User: The target is an archaeal AsnC/Lrp ligand binding domain-containing transcription regulator.

Target sequence: MVNAYSLVSTEPGETSKVYKKIGELKGVKSVEAVAGPYDLIARIEVDSLEKLTRTLFANIRGISGVTNTTTLIVIEIK

Starting nanobody, numbered sequentially rather than by an antibody scheme: QVQLQESGGGLVQPGGSLRLSCAASGFTFSDYVLRWYRQAPGEEREFVAFINDEADFINYADSVKGRFTISRDNGKNTLYLQMNSLKPEDTAVYFCVAEDYSQNESWGQGTQVTVSS

Predicted starting complex, target first:
Amino acid sequence: MVNAYSLVSTEPGETSKVYKKIGELKGVKSVEAVAGPYDLIARIEVDSLEKLTRTLFANIRGISGVTNTTTLIVIEIK
Amino acid sequence: QVQLQESGGGLVQPGGSLRLSCAASGFTFSDYVLRWYRQAPGEEREFVAFINDEADFINYADSVKGRFTISRDNGKNTLYLQMNSLKPEDTAVYFCVAEDYSQNESWGQGTQVTVSS
């Protein structure tokens, strides 16, 4: 299992539409609207297949109204 | 080496239709997400449509939603844009764009669409 976060910026007035579209994607566990340098945080849990993970991030970037994304992959610290 | 070539542009009357094609070579087409952009004279490039590698996630700009349909045929390495109910404001050079998993973009040279009475 790969856990990740996608930090998403949207065009003005597009955040609600993008919020809903991100939430429809398989592998997205939650989406929250935030204040700060980003507009949305998506929490992601997918299997370890690299192609499926890359496809999900590309789908988020492909949503109309998304202007920027930053991906944070969760790592384990012992 | 990635090569993209658009075709199918031309002059059409308002309310008409065109189908654009983008032929791809030099890469594994099925591994790429694809977009159409357009650019009118003196304007910035504008997003038109997005289709992912498996064609199961598709997005449109609001200005074309309901009139344009993006599709892909991975067996023919070709991206399509069906444009219906064309308006003068759809006049632009249309570009196909391929994005690999490292977010590198490759652009075609464009095809002109002119909607005029």

Reply: All structures and binding changes here are computed predictions, unconfirmed by measurement.

User: How does the nanobody mutant R35Q/Y101E compare with the starting design in affinity?

Reply: It is predicted to fall far short. Originally, Tyr101 rests against target Arg54, and Arg35 grazes target Arg61 and Gly62. The mutant has no reliable pose. Glutamate might seem to suit arginine, but losing the ring, Arg35 or both may cost more.

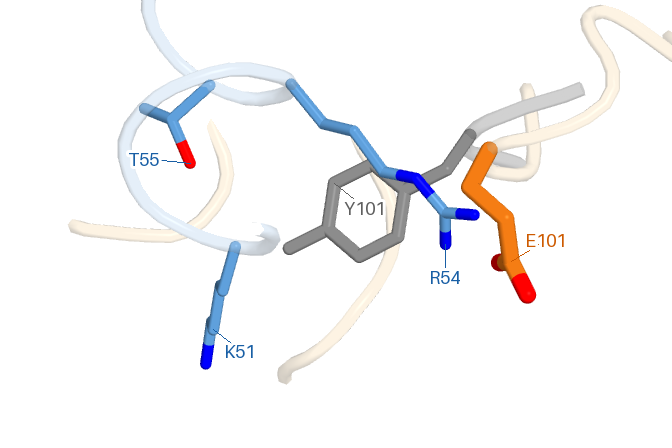
Y101E overlaid on the earlier pose, with the old side chain gray, the new one orange, and target Lys51, Arg54 and Thr55 blue. The close-ups each come from a single predicted structure, whose polar contacts are dashed; only those that persist from model to model count as bonds in the text.

User: Should we expect S30T with F57A to improve the binder?

Reply: No, expect a steep decline. Ser30 has no stable contact, whereas Phe57 in CDR2 lies against target Leu25, Asn59 and Ile63. Alanine probably leaves that largely hydrophobic patch uncovered, though the mutant's placement is uncertain.

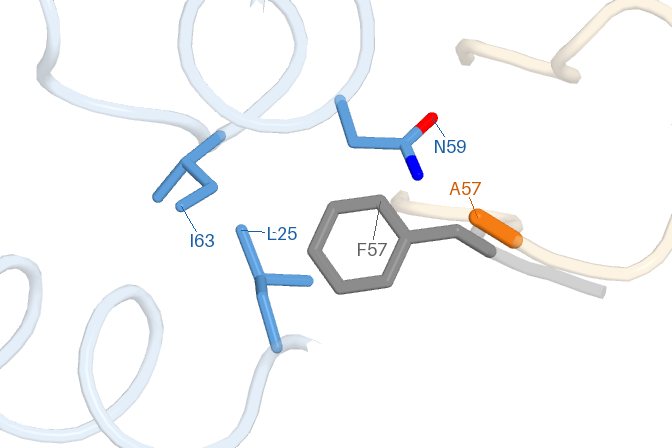
F57A beside target Leu25, Asn59 and Ile63.

User: Describe how F57T alone binds.

Reply: Far more weakly than the incumbent, still the starting design, in the prediction. No dependable pose emerges, and threonine is probably too short and polar to replace the ring against target Leu25 and Ile63.

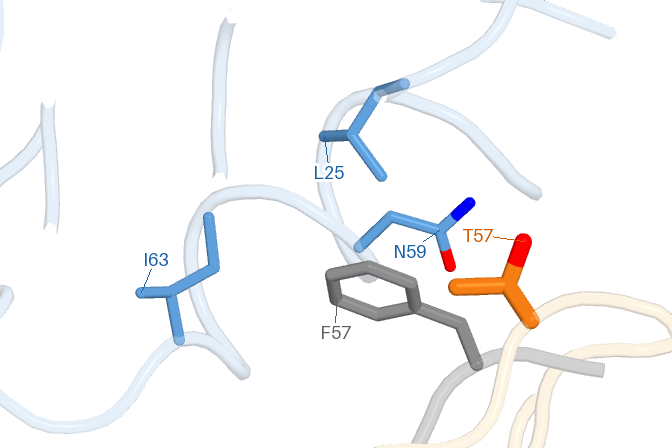
F57T beside target Leu25, Asn59 and Ile63.

User: How does A55G/N104R compare?

Reply: Its predicted affinity closely matches the incumbent's. Neither position holds a target contact before or after, which may explain the tolerance. The substitutions are not kept.

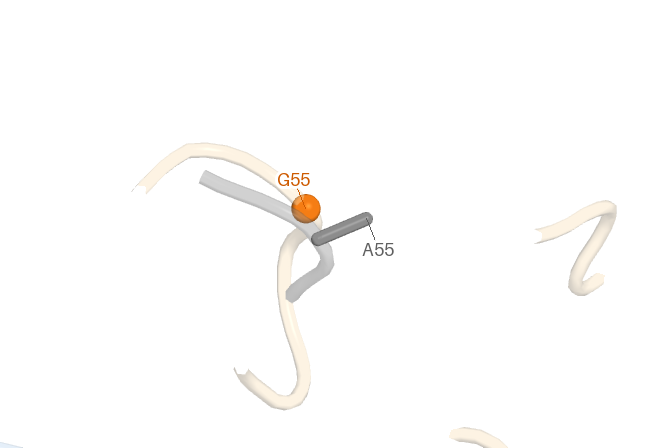
A55G, with no target residue close enough to draw.

User: Would N52W with N59F improve binding?

Reply: No, expect a large drop. Binder Asn52 hydrogen-bonds to target Asn59, while the binder's own Asn59 bonds to target Lys21 and the Gly62 backbone. Bulky rings probably cannot reproduce these compact polar links, and the mutant finds no convincing pose.

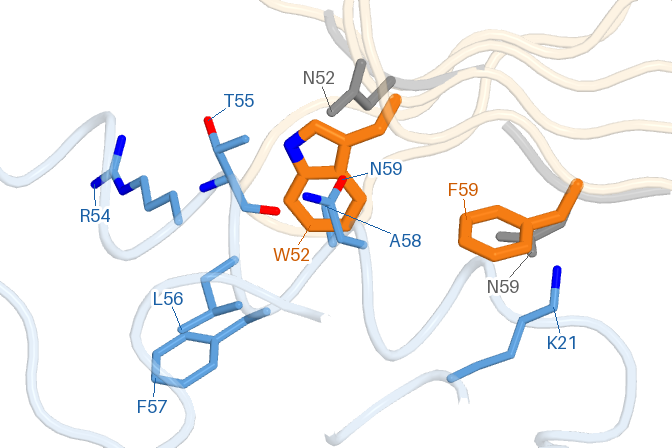
N52W and N59F overlaid on the earlier pose, near target Lys21, Thr55, Ala58 and Asn59.

User: Describe how D31G/F50Y binds.

Reply: It is predicted to bind more weakly. Gly31 loses Asp31's marginal contact with target Lys51. Tyr50 keeps Phe50's packing on target Asn59 and Gly62, adding hydrogen bonds to that asparagine and to the backbone of target Ala58 and Asn59. Contacts also appear with target Lys17 and Lys21. These gains do not explain the decline, though burying a hydroxyl or loosening CDR1 with glycine could carry a cost.

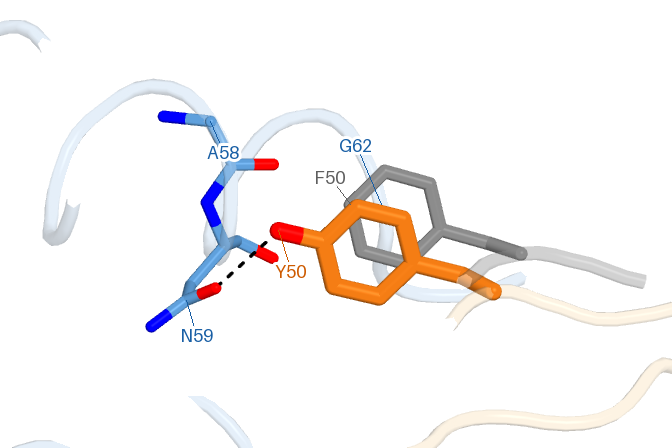
F50Y beside target Ala58, Asn59 and Gly62.

User: How does N52V compare in affinity?

Reply: It falls far below the incumbent in the prediction, with no trustworthy pose. Valine is close to asparagine in size, but its side chain cannot hydrogen-bond to target Asn59, suggesting that polarity matters here.

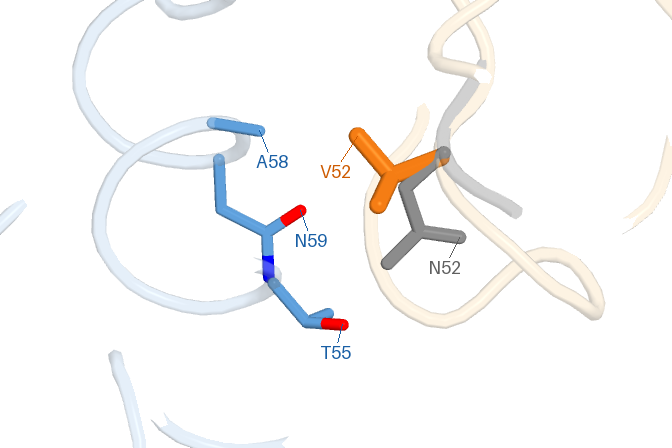
N52V overlaid on the earlier pose, near target Thr55, Ala58 and Asn59.

User: If we introduce R35H and Q103I, should binding improve?

Reply: No, expect it to weaken sharply. Gln103 lies against target Arg61, which Arg35 also brushes. Branched, nonpolar isoleucine may suit that charged neighbor poorly, but the mutant's geometry is unresolved and either substitution could be responsible.

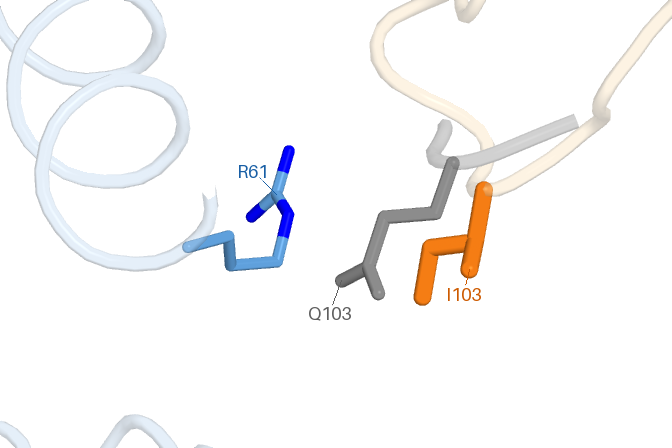
Q103I overlaid on the earlier pose, near target Arg61.

User: Describe how F50W binds.

Reply: Its modelled binding is much weaker. Phe50 fits against target Asn59 and Gly62, close to the helix backbone. The larger indole may not fit there, and no reliable complex emerges.

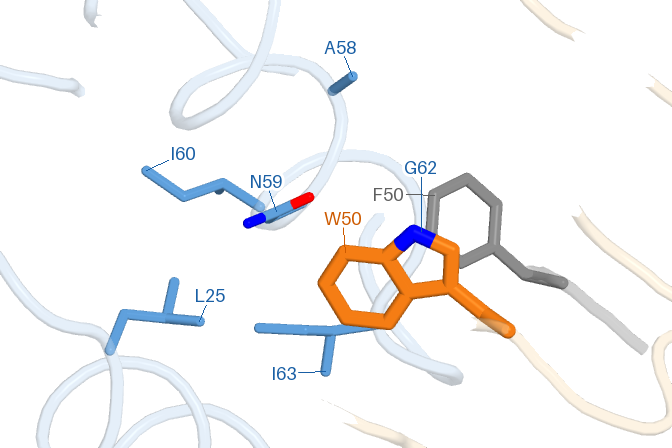
F50W among target Leu25, Ala58, Asn59, Gly62 and Ile63.

User: How does D31N/F50T compare?

Reply: It is predicted to fall far short, without a settled pose. Asp31 only skims target Lys51, so the likelier cause is that threonine cannot cover target Asn59 and Gly62 as Phe50 does.

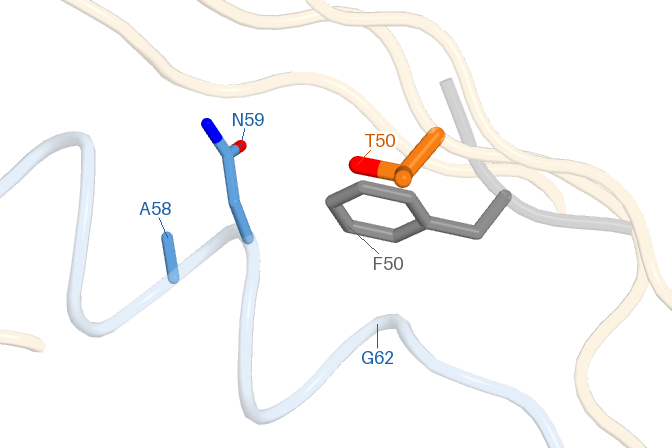
F50T beside target Ala58, Asn59 and Gly62.

User: Should we expect V33F to improve the binder?

Reply: Yes, improvement is expected, and this mutant becomes the incumbent. Val33 in CDR1 touches target Ala58, while Phe33 also reaches Thr55, a helical turn away. The wider coverage apparently outweighs changes nearby: binder Asn59 trades its contacts with target Gly62 for a hydrogen bond to the Ser64 backbone, and binder Asn52 loses packing but keeps its hydrogen bond.

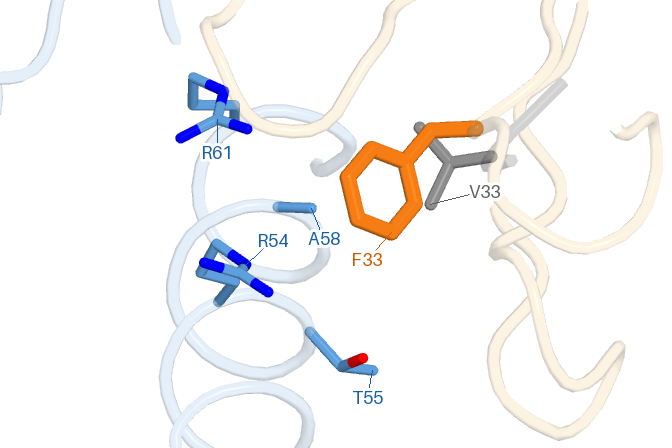
V33F beside target Arg54, Thr55, Ala58 and Arg61.

User: Describe how N52S/E99R binds relative to this incumbent.

Reply: It is predicted to bind far more weakly, and cannot be placed reliably. Glu99 forms a salt bridge with target Arg61, so arginine would replace attraction with repulsion. Serine may also be too short to keep Asn52's bond to target Asn59.

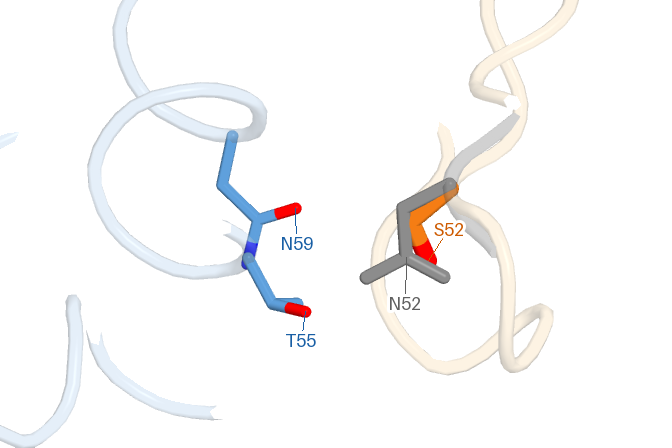
N52S overlaid on the earlier pose, near target Thr55 and Asn59.

User: How does F33S/N52S compare?

Reply: Its computed affinity is far lower, and its pose is uncertain. The small serines probably give up both Phe33's packing on target Thr55 and Ala58 and Asn52's bond to target Asn59. Their effects cannot be separated.

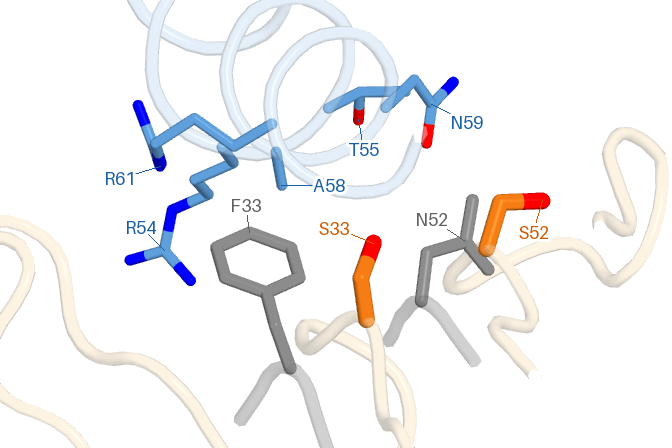
F33S and N52S near target Thr55, Ala58 and Asn59.

User: Would F57W with S102W improve binding?

Reply: Yes, a gain is expected, and both join Phe33 in the incumbent. Trp57 keeps Phe57's contacts with target Leu25, Asn59 and Ile63, extends to Lys21 and Glu24, and hydrogen-bonds to the target Asn59 backbone. Trp102 lies against target Arg54, where serine had no lasting contact. Binder Asn59 regains packing on target Gly62 and loses its Ser64 bond. Indole offers a broad face and a hydrogen-bond donor, so either tryptophan could supply the gain.

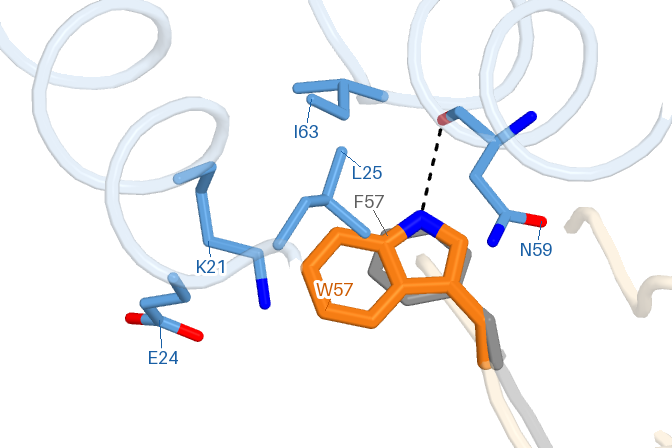
F57W among target Lys21, Glu24, Leu25, Asn59 and Ile63.

User: Describe how W57F/Q103Y binds.

Reply: Much more weakly, by prediction, with no credible pose. Restoring Phe57 presumably surrenders tryptophan's extra reach and hydrogen bond. Yet earlier designs dock with Phe57, so replacing Gln103 with a bulky ring beside target Arg61 may contribute.

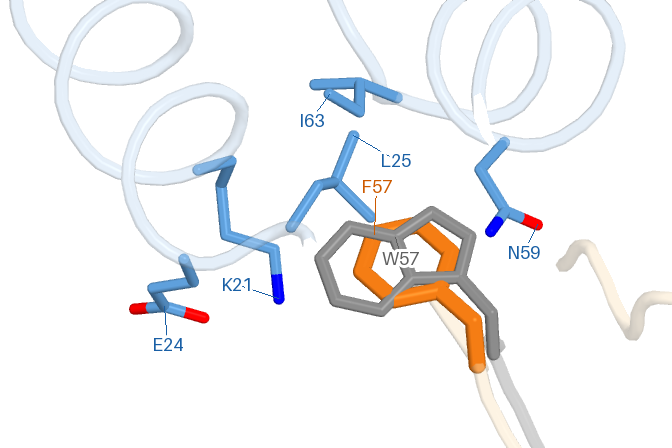
W57F among target Lys21, Glu24, Leu25, Asn59 and Ile63.

User: How does R35K/N59G compare?

Reply: It is predicted to trail the incumbent by a wide margin. Lysine keeps Arg35's positive charge near target Arg61, but glycine removes the side chain that bonds to the target Gly62 backbone and touches Ile63. That loss is a plausible cause, although no clear pose supports it and Lys35 is not tested alone.

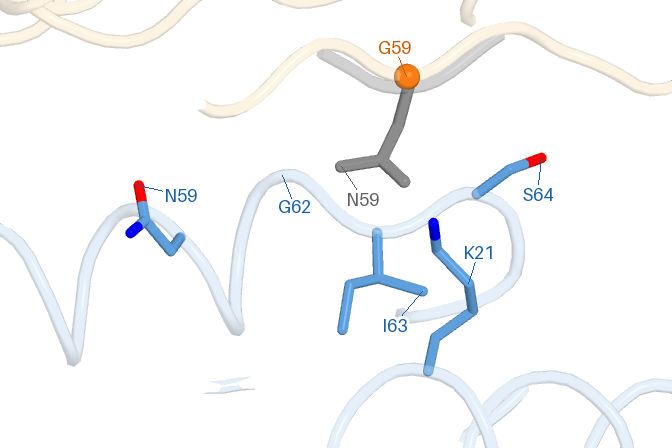
N59G overlaid on the earlier pose, near target Lys21, Gly62, Ile63 and Ser64.

User: If we introduce F29L and D53S, should the binder improve?

Reply: Yes, expect an improvement, and both substitutions carry forward. Position 29 has no stable target contact either way. Asp53's hydrogen bond to target Thr55 gives way to a faint touch from serine, and binder Glu54 loses its salt bridge with target Lys51. The contacts do not explain this gain.

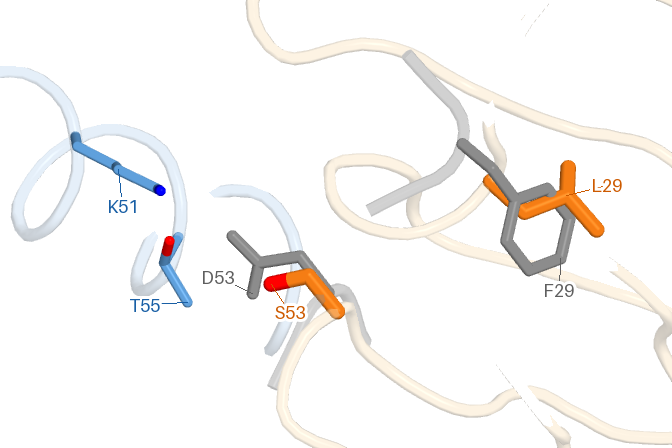
D53S and F29L, with target Lys51 and Thr55.

User: Describe how E99R/Y101M binds.

Reply: Its predicted binding is far weaker than the new incumbent's, with no dependable pose. Glu99 pairs with target Arg61, while Tyr101 rests on target Lys51 and Arg54 and bonds to the latter through its own backbone. Reversing the charge and removing the ring could each disrupt CDR3's fit to this positive patch.

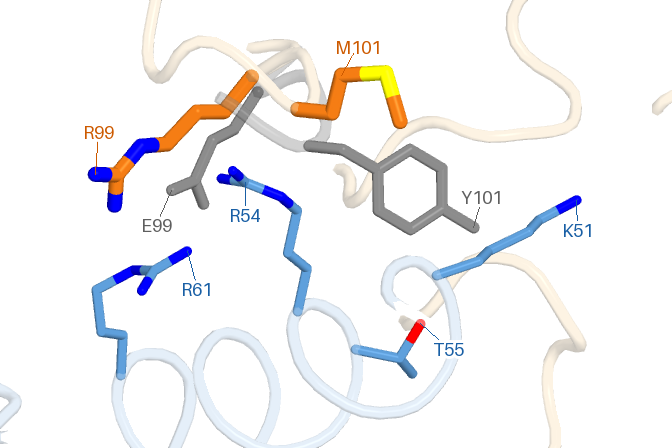
E99R and Y101M overlaid on the earlier pose, near target Lys51, Arg54, Thr55 and Arg61.

User: How does F33Q/R35G compare?

Reply: It is predicted to fall far short, and its placement is unclear. Glutamine probably covers target Thr55 and Ala58 less well than Phe33. Gly35 removes a like charge near target Arg61 but may destabilize the nanobody, and any relief is evidently insufficient.

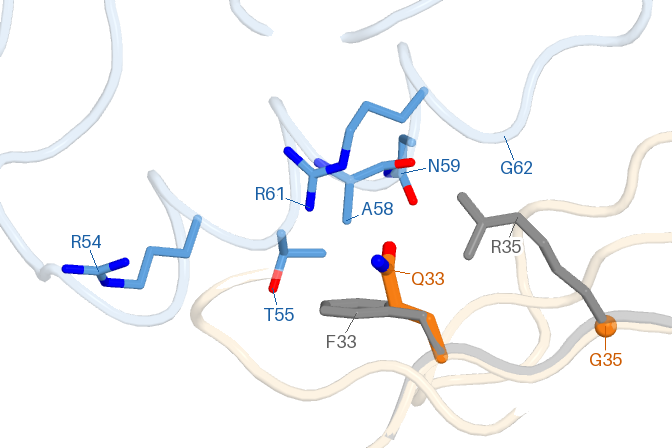
F33Q and R35G overlaid on the earlier pose, near target Thr55, Ala58, Arg61 and Gly62.

User: Which design is best overall?

Reply: The mutant carrying F29L, V33F, D53S, F57W and S102W. It has a confidently modelled interface and is predicted to bind far better than the start.

Final sequence: QVQLQESGGGLVQPGGSLRLSCAASGFTLSDYFLRWYRQAPGEEREFVAFINSEADWINYADSVKGRFTISRDNGKNTLYLQMNSLKPEDTAVYFCVAEDYWQNESWGQGTQVTVSS

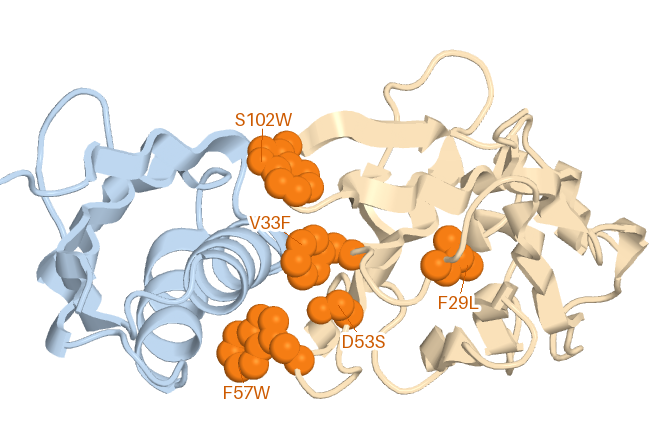
The final complex, with the target pale blue, the binder pale orange and the substituted side chains as orange spheres.

User: What does this target want from a binder?

Reply: The predictions favor aromatic coverage of its helical face. Binder Phe33 on target Thr55 and Ala58 is the one gain isolated to a single substitution. Trp57 over target Leu25 and Ile63 and Trp102 on target Arg54 help when introduced together. So do Leu29 and Ser53, for unclear reasons. Binder position 50, against target Asn59 and Gly62, appears to prefer phenylalanine, since mutants with larger, smaller or hydroxylated replacements all fare worse.

Around these rings, the predictions favor keeping binder Asn52 and Asn59 for hydrogen bonds, Glu99 and Gln103 at target Arg61, and Tyr101 at target Lys51 and Arg54, though most of that evidence comes from paired substitutions. Binder Arg35 is also safest retained despite its charge, since every mutant replacing it declines.

They disfavor small or polar replacements at binder positions 33 and 57, hydrophobic replacements for those two asparagines, and positive charge at 99.